Substitutions in a minibinder against a HutD-family protein

The target is a HutD-family protein from Actinomycetota.

Target sequence: MIVQRASERAAVPWRNGLGVQYEIICDGSLPDDWTWRLSTADITQDVPFSSFPGVTREFCAADGNGVTLNINGVDHRCEPGSDTTFRGDDLVFATLIDGPVRALNLMMRDGSTARPLQIARVGQHAVQCQVIVAIMGSASVEVANQVVELGLLDAIIDLEEMNAVVHIGEVAAF

Starting binder sequence: MPRERLRRLYRHLAVIAAILREEEPERHRELAEALERSQDRGDYREVREVLRGIQEDGDVSGDRFERNLEAALEELRR

Folding the sequences together gives this model.
């Protein structure tokens, strides 16, 4: 397993200049051959989401005070630390509830072997994990017979479908 | 476009797209493609053209559809 610190990621500005994203990891060896891709994004203003046909998106409000996603005309209030699932080609508009949100996004192409995001808090566990990310703050996680300390949005990657237990804080895993 | 106007536009588009998906799938795809390009550019003129074409064709009718179509076109006036 590898611990990837959030501070080590390269920022990639959005094409429209309205935000920044950071790739954590994908399962592809080339830029567009992935079947699943994990990223973070800083949402600093009300914006529409880009369309990704053939993809299921799992959106976690991983830092901040939440966001309302209008998905195909229906408002979904994404509370801090929640996970929301929708299709990549759904029509989505994000409205910030109170200040910026840092989002965790898992995109899965049809036929991907990636599991949906699991949200786990103190005393809970996540199963068969490939990736673990601290959300809503720092976390302490037991996995691979080790206790790993994670700052916000730090990740454990290259796991071999291991089970994990959260000792402190909160994680999103898959 | 100001963000509040964009938010209102997307609420109307959501209704329009839902109805088109059921009644005119080819027009739904055309709108979706125009939206994707518009989001990348920050320029919604192509969406306006698609919506005007839908309005001129008149193939989809109904009070809810027509109200949302007119409202979306008003948001796109500039």

All structures and binding outcomes here are computational predictions, and none has been measured.

Problem: What does Glu36Asn/Asp40Glu, in the binder's second helix, do to the starting design?

Solution: Predicted binding is stronger. Glu36 only grazes target Ser51, whereas Asn36 lies against Ser50 and Ser51 and hydrogen-bonds to the Ser51 backbone. Asp40 has no lasting partner, but the longer Glu40 forms a salt bridge with target Arg15. Binder Arg21 also gains a salt bridge to target Asp90, and binder Gln39 a hydrogen bond to target Ser50. Either substitution could be responsible, and both are carried forward in the best design so far.

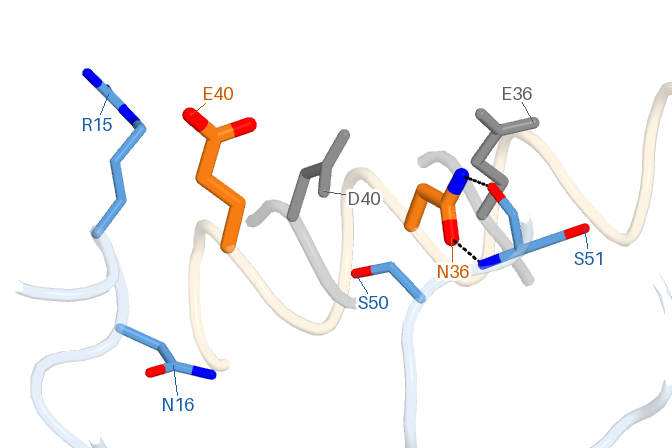
Glu36Asn/Asp40Glu near target Arg15, Asn16, Ser50 and Ser51, with old side chains gray, new ones orange and target residues blue. The close-ups each come from a single predicted structure, whose polar contacts are dashed; the text counts only contacts that most of the models share.

Problem: How does the best design so far respond to Arg11Phe/Asn36Ile?

Solution: It is predicted to bind far more weakly. In the first helix, position 11 trades its salt bridge with target Asp75 for contact with Asn70 and Phe93. Ile36 meets target Pro53 instead of the two serines, and its side chain cannot hydrogen-bond. The new nonpolar contacts apparently do not repay the lost polar ones, and the pair is dropped.

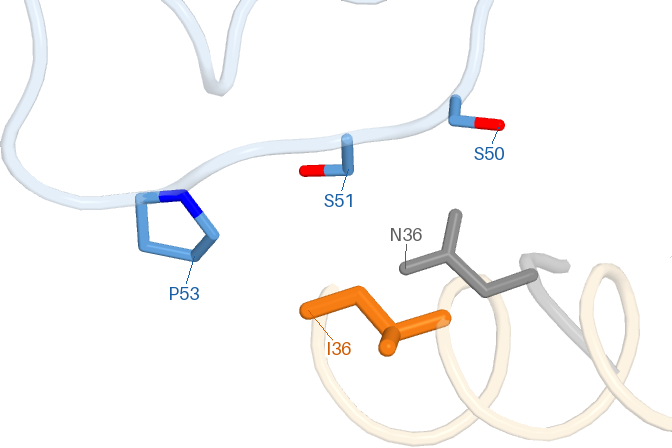
Asn36Ile with target Ser50, Ser51 and Pro53.

Problem: What follows from Arg7Lys/Arg11Thr/Glu40His?

Solution: This step is predicted to destabilize the complex. Lys7, in the first helix, keeps its contact with target Phe93 and adds a hydrogen bond to Thr95. However, Thr11 loses target Asp75, and His40 only brushes Arg15 and Asn16. Giving up two salt bridges probably outweighs the gain, so the design stays as it was.

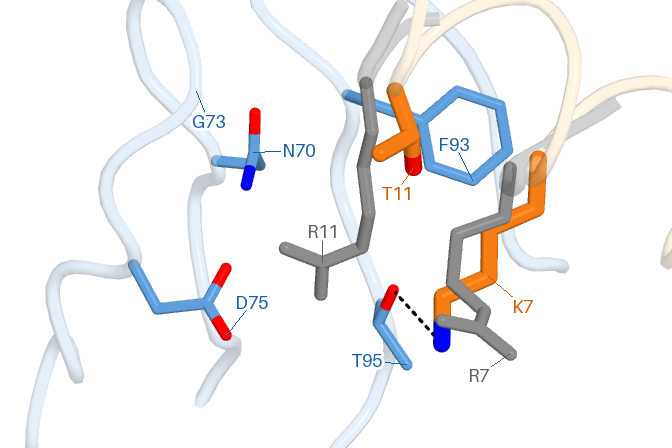
Arg7Lys/Arg11Thr with target Asn70, Gly73, Asp75, Phe93 and Thr95.

Problem: What is the effect of Tyr10Val/Ala14Asn/Leu35Asp?

Solution: Predicted binding is much weaker, and the binder cannot be placed reliably. Before the change, Tyr10 reaches from the first helix across target Pro48, Leu91 and Phe93, Ala14 rests against Asn72, and Leu35 in the second helix lightly touches Leu91. A small valine and a charged aspartate plausibly suit this hydrophobic patch poorly, though no new contacts can be read. The variant is set aside.

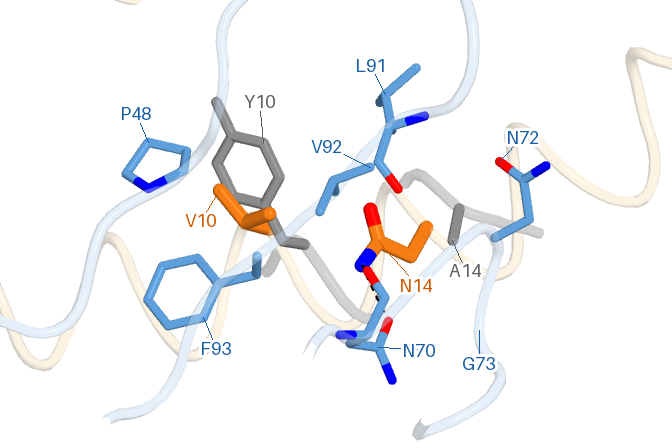
Ala14Asn and Tyr10Val with target Pro48, Asn72, Leu91, Phe93 and their neighbours.

Problem: How does Tyr10Leu/Arg21Ser, both in the first helix, fare?

Solution: The pair is predicted to destabilize the complex severely, with no dependable binding arrangement. Leucine is hydrophobic but lacks the broad ring that covers target Pro48, Leu91 and Phe93. Serine cannot replace the salt bridges from Arg21 to target Asp89 and Asp90. Either loss might be decisive, and neither substitution is kept.

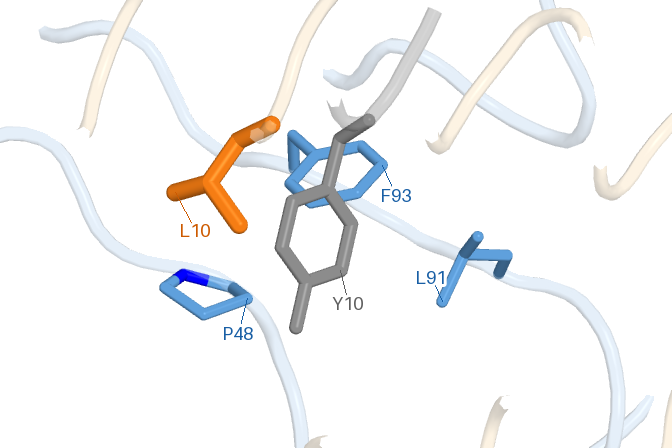
Tyr10Leu with target Pro48, Leu91 and Phe93.

Problem: What happens with Ala32Glu/Asn36His in the second helix?

Solution: The variant is predicted to bind much more weakly and is discarded. Ala32 only skims target Ser51, while Glu32 brings a negative charge close to Asp89, which likely repels it. His36 loses the hydrogen bond to the target's Ser51 backbone, although binder Gln39 picks one up. Gln39 in turn loses target Pro48 and its bond to Ser50, and binder Arg21 loses its bridge to target Asp90.

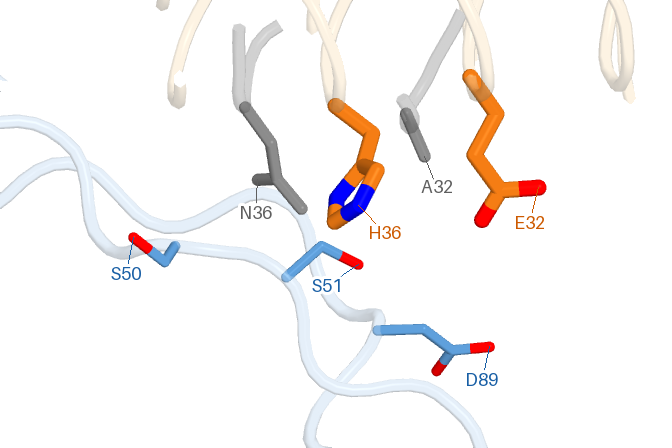
Asn36His/Ala32Glu with target Ser50, Ser51 and Asp89.

Problem: What does Arg11Gln/Asn36Asp/Gln39His do?

Solution: Predicted binding is weaker. Neutral Gln11 loses target Asp75, and Asp36 retains only contact with Ser50. In the second helix, His39 exchanges hydrogen bonds to the target's Phe49 backbone and Ser50 for ring contacts with Asn16, Leu18 and Pro48. Binder Glu40 also lets go of target Arg15. These polar losses seem to exceed the gains, including new hydrogen bonds from binder Arg3, and the step is not retained.

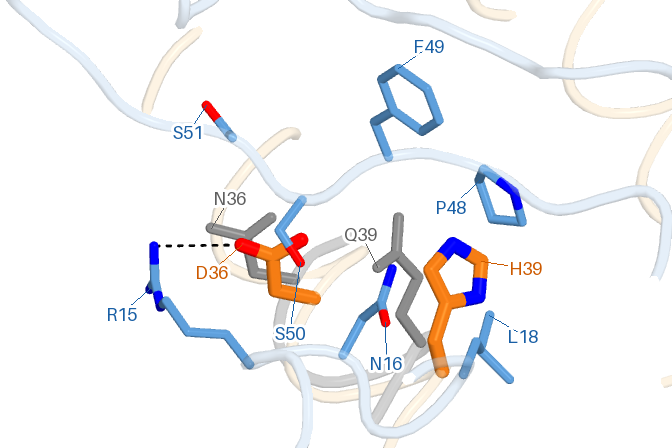
Gln39His/Asn36Asp with target Arg15, Asn16, Leu18 and Pro48 through Ser51.

Problem: How does Arg3Tyr/Tyr44Gln affect the complex?

Solution: A large destabilization is predicted. Arg3, at the start of the first helix, forms a salt bridge with target Asp46, whereas Tyr3 hardly meets Gln45 or Asp46. In the third helix, Gln44 gives up the tyrosine's faint contact with target Pro48, which binder Leu6 also leaves. The missing charge pair is a likely contributor, and the variant is dropped.

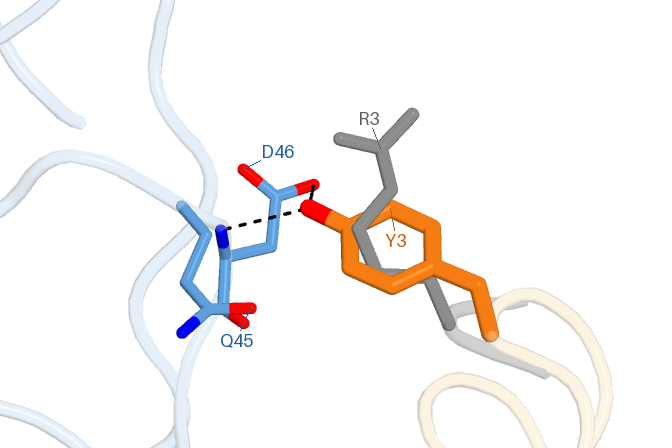
Arg3Tyr with target Gln45 and Asp46.

Problem: What comes of Leu13Ile/Ala14Arg in the first helix?

Solution: Predicted binding is far weaker, and the binder's position becomes uncertain. Leu13 has only a glancing contact with target Leu91, while Ala14 sits directly against Asn72. Arginine may be too bulky for that space, though the isoleucine could also contribute. Neither is carried forward.

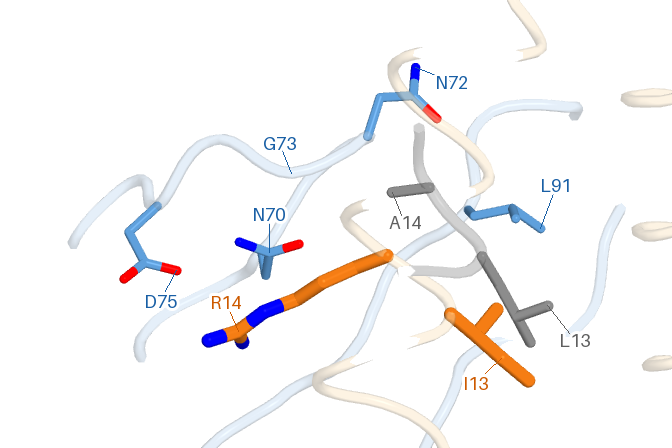
Ala14Arg/Leu13Ile with target Asn70, Asn72, Gly73, Asp75 and Leu91.

Problem: What about Leu13Arg/Ala14Val/Ala17Gly, along the same helix?

Solution: This design is predicted to bind far more weakly, with no trustworthy placement. Arginine puts a charge where leucine grazes target Leu91, and valine adds bulk beside Asn72. Ala17 has no lasting target contact, but glycine could loosen the helix. These explanations remain conjecture, and the step is abandoned.

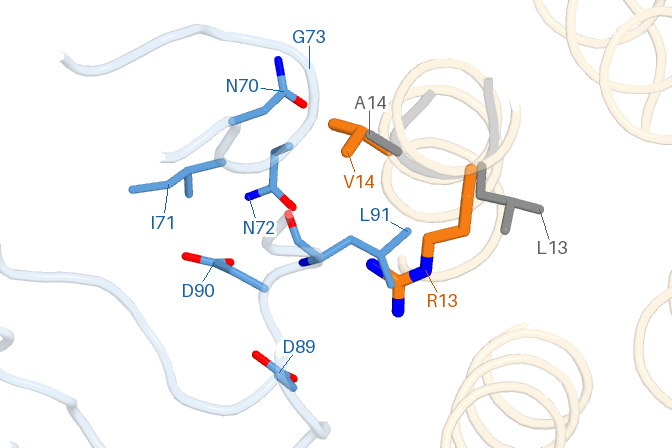
Ala14Val/Leu13Arg, overlaid on the earlier design's pose, with target Asn70 through Gly73 and Asp89 through Leu91.

Problem: What does Leu13Arg/Leu35Ala do?

Solution: It is predicted to destabilize the complex greatly, and no reliable arrangement emerges. Both leucines touch target Leu91 only lightly, so their target contacts do not explain so large an effect. They may help hold the first two helices together. Both leucines stay.

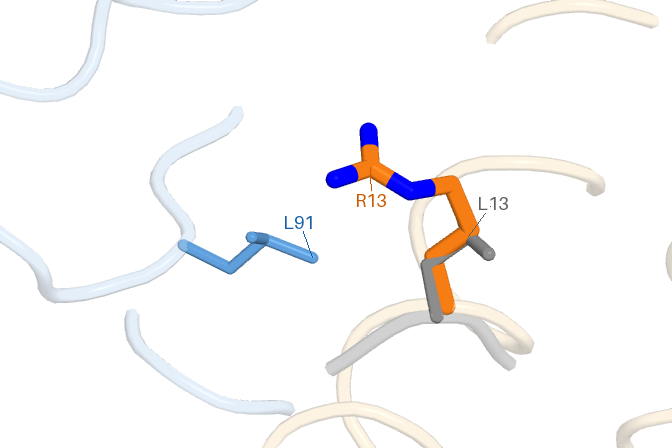
Leu13Arg with target Leu91.

Problem: What is the result of Ala14Gly/Asn36Glu/Gln39Phe?

Solution: The variant is predicted to bind more tightly. Phe39 gives up glutamine's hydrogen bonds and lays its ring against target Asn16, Leu18 and Pro48, a partly hydrophobic surface. Glu36 hydrogen-bonds to target Ser50 in place of asparagine's bond to the Ser51 backbone. Gly14 only skims target Asn72, Gly73 and Leu91, but binder Ala17 and Ala18 now reach Leu91 and Asn72, suggesting that the helix settles closer. No single substitution can take the credit, and all three enter the best design so far.

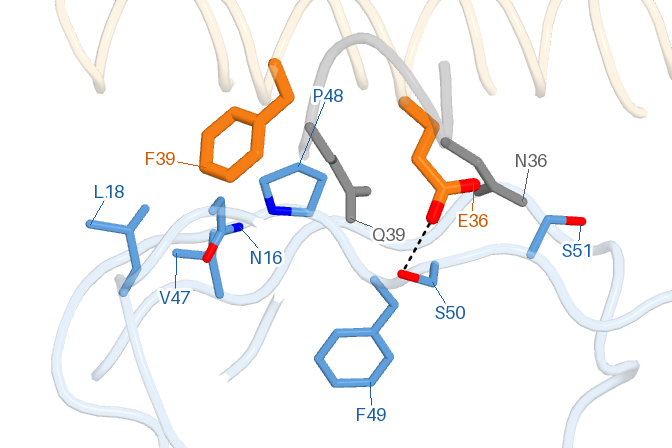
Gln39Phe/Asn36Glu with target Asn16, Leu18 and Val47 through Ser51.

Problem: How does that design respond to Gly14Ala/His28Phe/Phe39Arg?

Solution: Predicted binding is much weaker. Ala14 contacts target Asn72 and Leu91, while binder Ala18 loses Asn72. In the second helix, Phe28 cannot make histidine's hydrogen bond to the target's Asp89 backbone. Arg39 keeps target Pro48 and bonds to Ser50 but leaves Asn16 and Leu18. Earlier designs accommodate Ala14, so the other two substitutions are the likelier causes. None is kept.

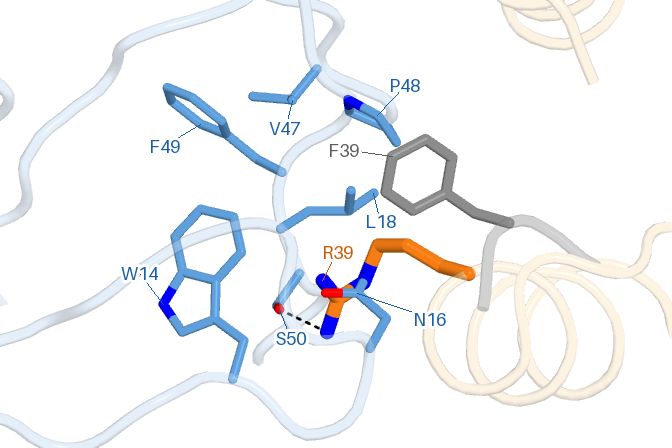
Phe39Arg with target Trp14, Asn16, Leu18 and Val47 through Ser50.

Problem: What happens with Arg21Ser/Phe39Arg?

Solution: The complex is predicted to be strongly destabilized. Ser21 escapes a like charge at target Arg87 but forfeits the salt bridges to Asp89 and Asp90, and binder His28 loses its packing against Asp89. Arg39 bonds to the target's Phe49 backbone but again leaves Asn16 and Leu18. Both sites probably suffer, and the pair is discarded.

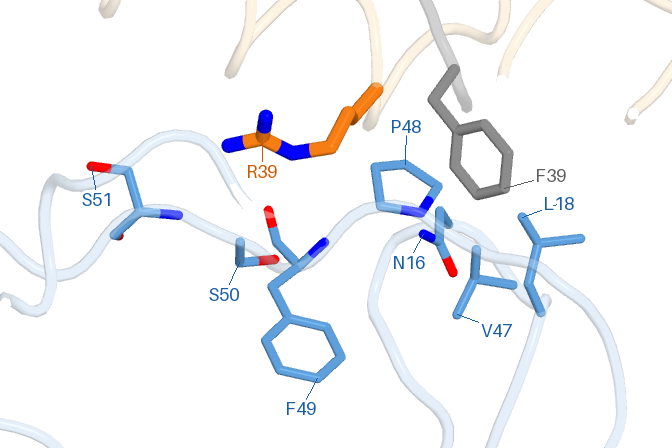
Phe39Arg with target Asn16, Leu18 and Val47 through Ser51.

Problem: What is the effect of Arg3Phe/Ala32Pro?

Solution: The design is predicted to bind more weakly. Arg3 hydrogen-bonds to target Gln45 and the Asp46 backbone, whereas Phe3 only brushes these residues, Leu18 and Phe93. Pro32 gains contact with target Leu91 but may strain the second helix. The new contact seems too little compensation, and the step is not retained.

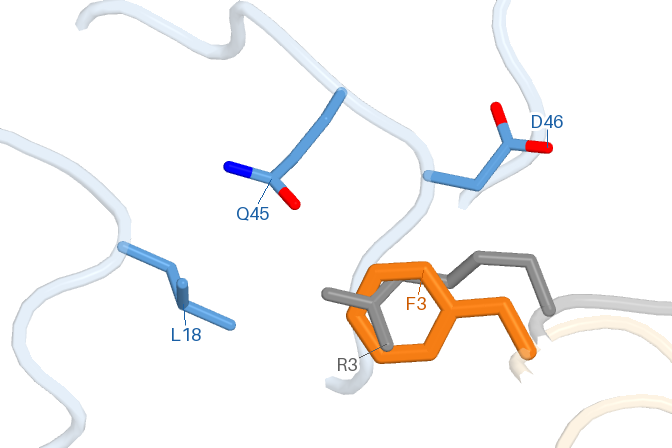
Arg3Phe with target Leu18, Gln45 and Asp46.

Problem: How does Val15Ile/Ala17Glu/Arg21Asn, all in the first helix, fare?

Solution: Much weaker binding is predicted. Ile15, like valine, scarcely touches target Asn72 and Gly73. Charged Glu17 loses most of alanine's contact with hydrophobic target Leu91, and Asn21 holds neither Asp89 nor Asp90. Binder Phe39 also slips off target Leu18. The lost salt bridges are a probable cause, and the variant is set aside.

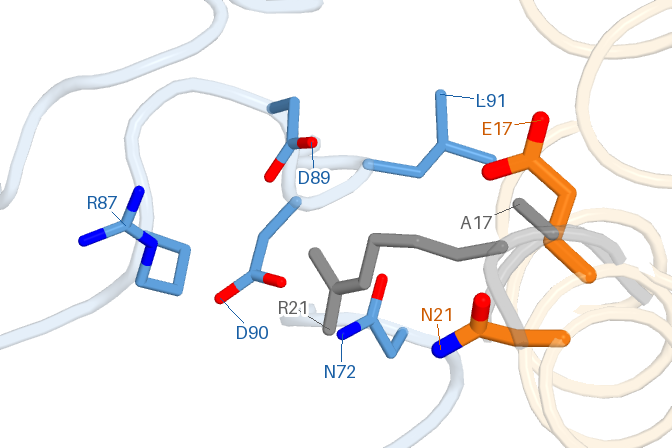
Arg21Asn/Ala17Glu with target Asn72, Arg87, Asp89, Asp90 and Leu91.

Problem: What follows from Arg21Glu/His28Phe?

Solution: This step is predicted to destabilize the complex sharply. Glu21 replaces two salt bridges with a negative charge next to target Asp89, and Phe28 loses the hydrogen bond to that residue's backbone. Binder Tyr10 also parts from target Leu91. The acidic loop appears to need a positive, hydrogen-bonding partner, so both substitutions are dropped.

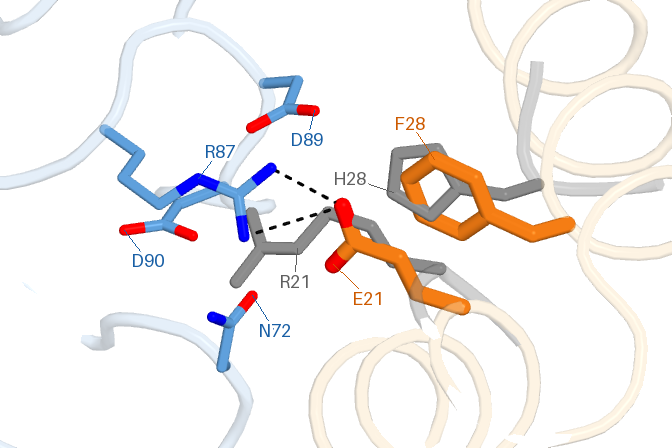
Arg21Glu/His28Phe with target Asn72, Arg87, Asp89 and Asp90.

Problem: What does Tyr10Leu/Val15Arg/Leu73Ile do?

Solution: Predicted binding is far weaker, and the binder shifts on the target. Leu10 touches target Asn70 and Phe93 but leaves Pro48 and Leu91. Arg15 loses valine's faint contacts, and position 73, in the fourth helix, has no lasting target contact either way. Binder Arg7 takes over target Asp75 from Arg11, while binder Arg37 approaches the like charge of target Arg15. Losing the tyrosine ring plausibly drives the shift, and the variant is not kept.

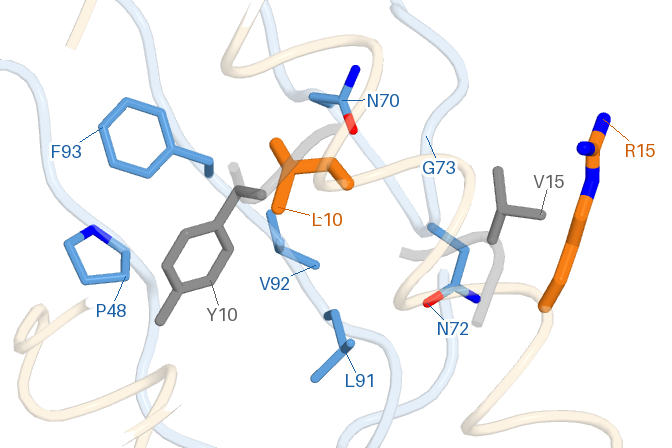
Tyr10Leu/Val15Arg with target Pro48, Asn72, Gly73, Leu91, Phe93 and their neighbours.

The best design overall carries Ala14Gly/Gln39Phe/Asp40Glu, with position 36 back at its original glutamate. It is predicted to bind far more tightly than the starting design, through a confidently modelled interface.

Final binder sequence: MPRERLRRLYRHLGVIAAILREEEPERHRELAEALERSFERGDYREVREVLRGIQEDGDVSGDRFERNLEAALEELRR

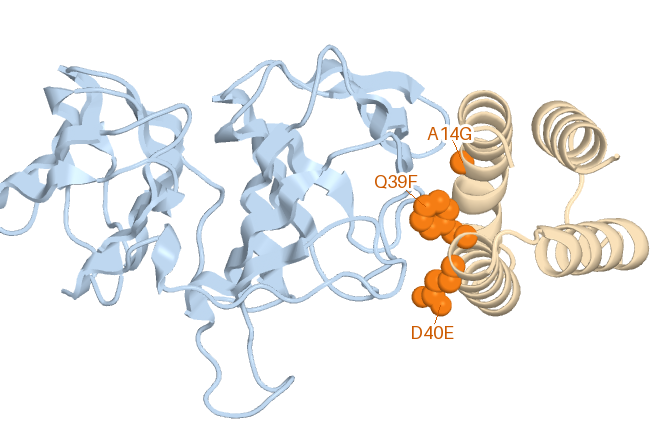
The final complex, with the target pale blue, the binder pale orange and side chains that differ from the start as orange spheres.

Every step changes several residues, so preferences at single positions are inferences. The predictions favor a hydrophobic centre, with binder Tyr10 spanning target Pro48, Leu91 and Phe93, and Phe39 against Asn16, Leu18 and Pro48. They also favor leucines at binder positions 13 and 35 and small residues at 14 and 17, near target Asn72 and Leu91.

Around that centre, the predictions favor matched polar partners: binder Arg3 for target Gln45 and Asp46, Arg11 for Asp75, Arg21 for Asp89 and Asp90, His28 for the Asp89 backbone, and Glu40 for Arg15. Binder position 36 does best when it hydrogen-bonds to target Ser50 or Ser51. The predictions count against smaller side chains at binder position 10, bulk at 14, arginine at 39, negative charge near target Asp89, and trading salt bridges for neutral side chains.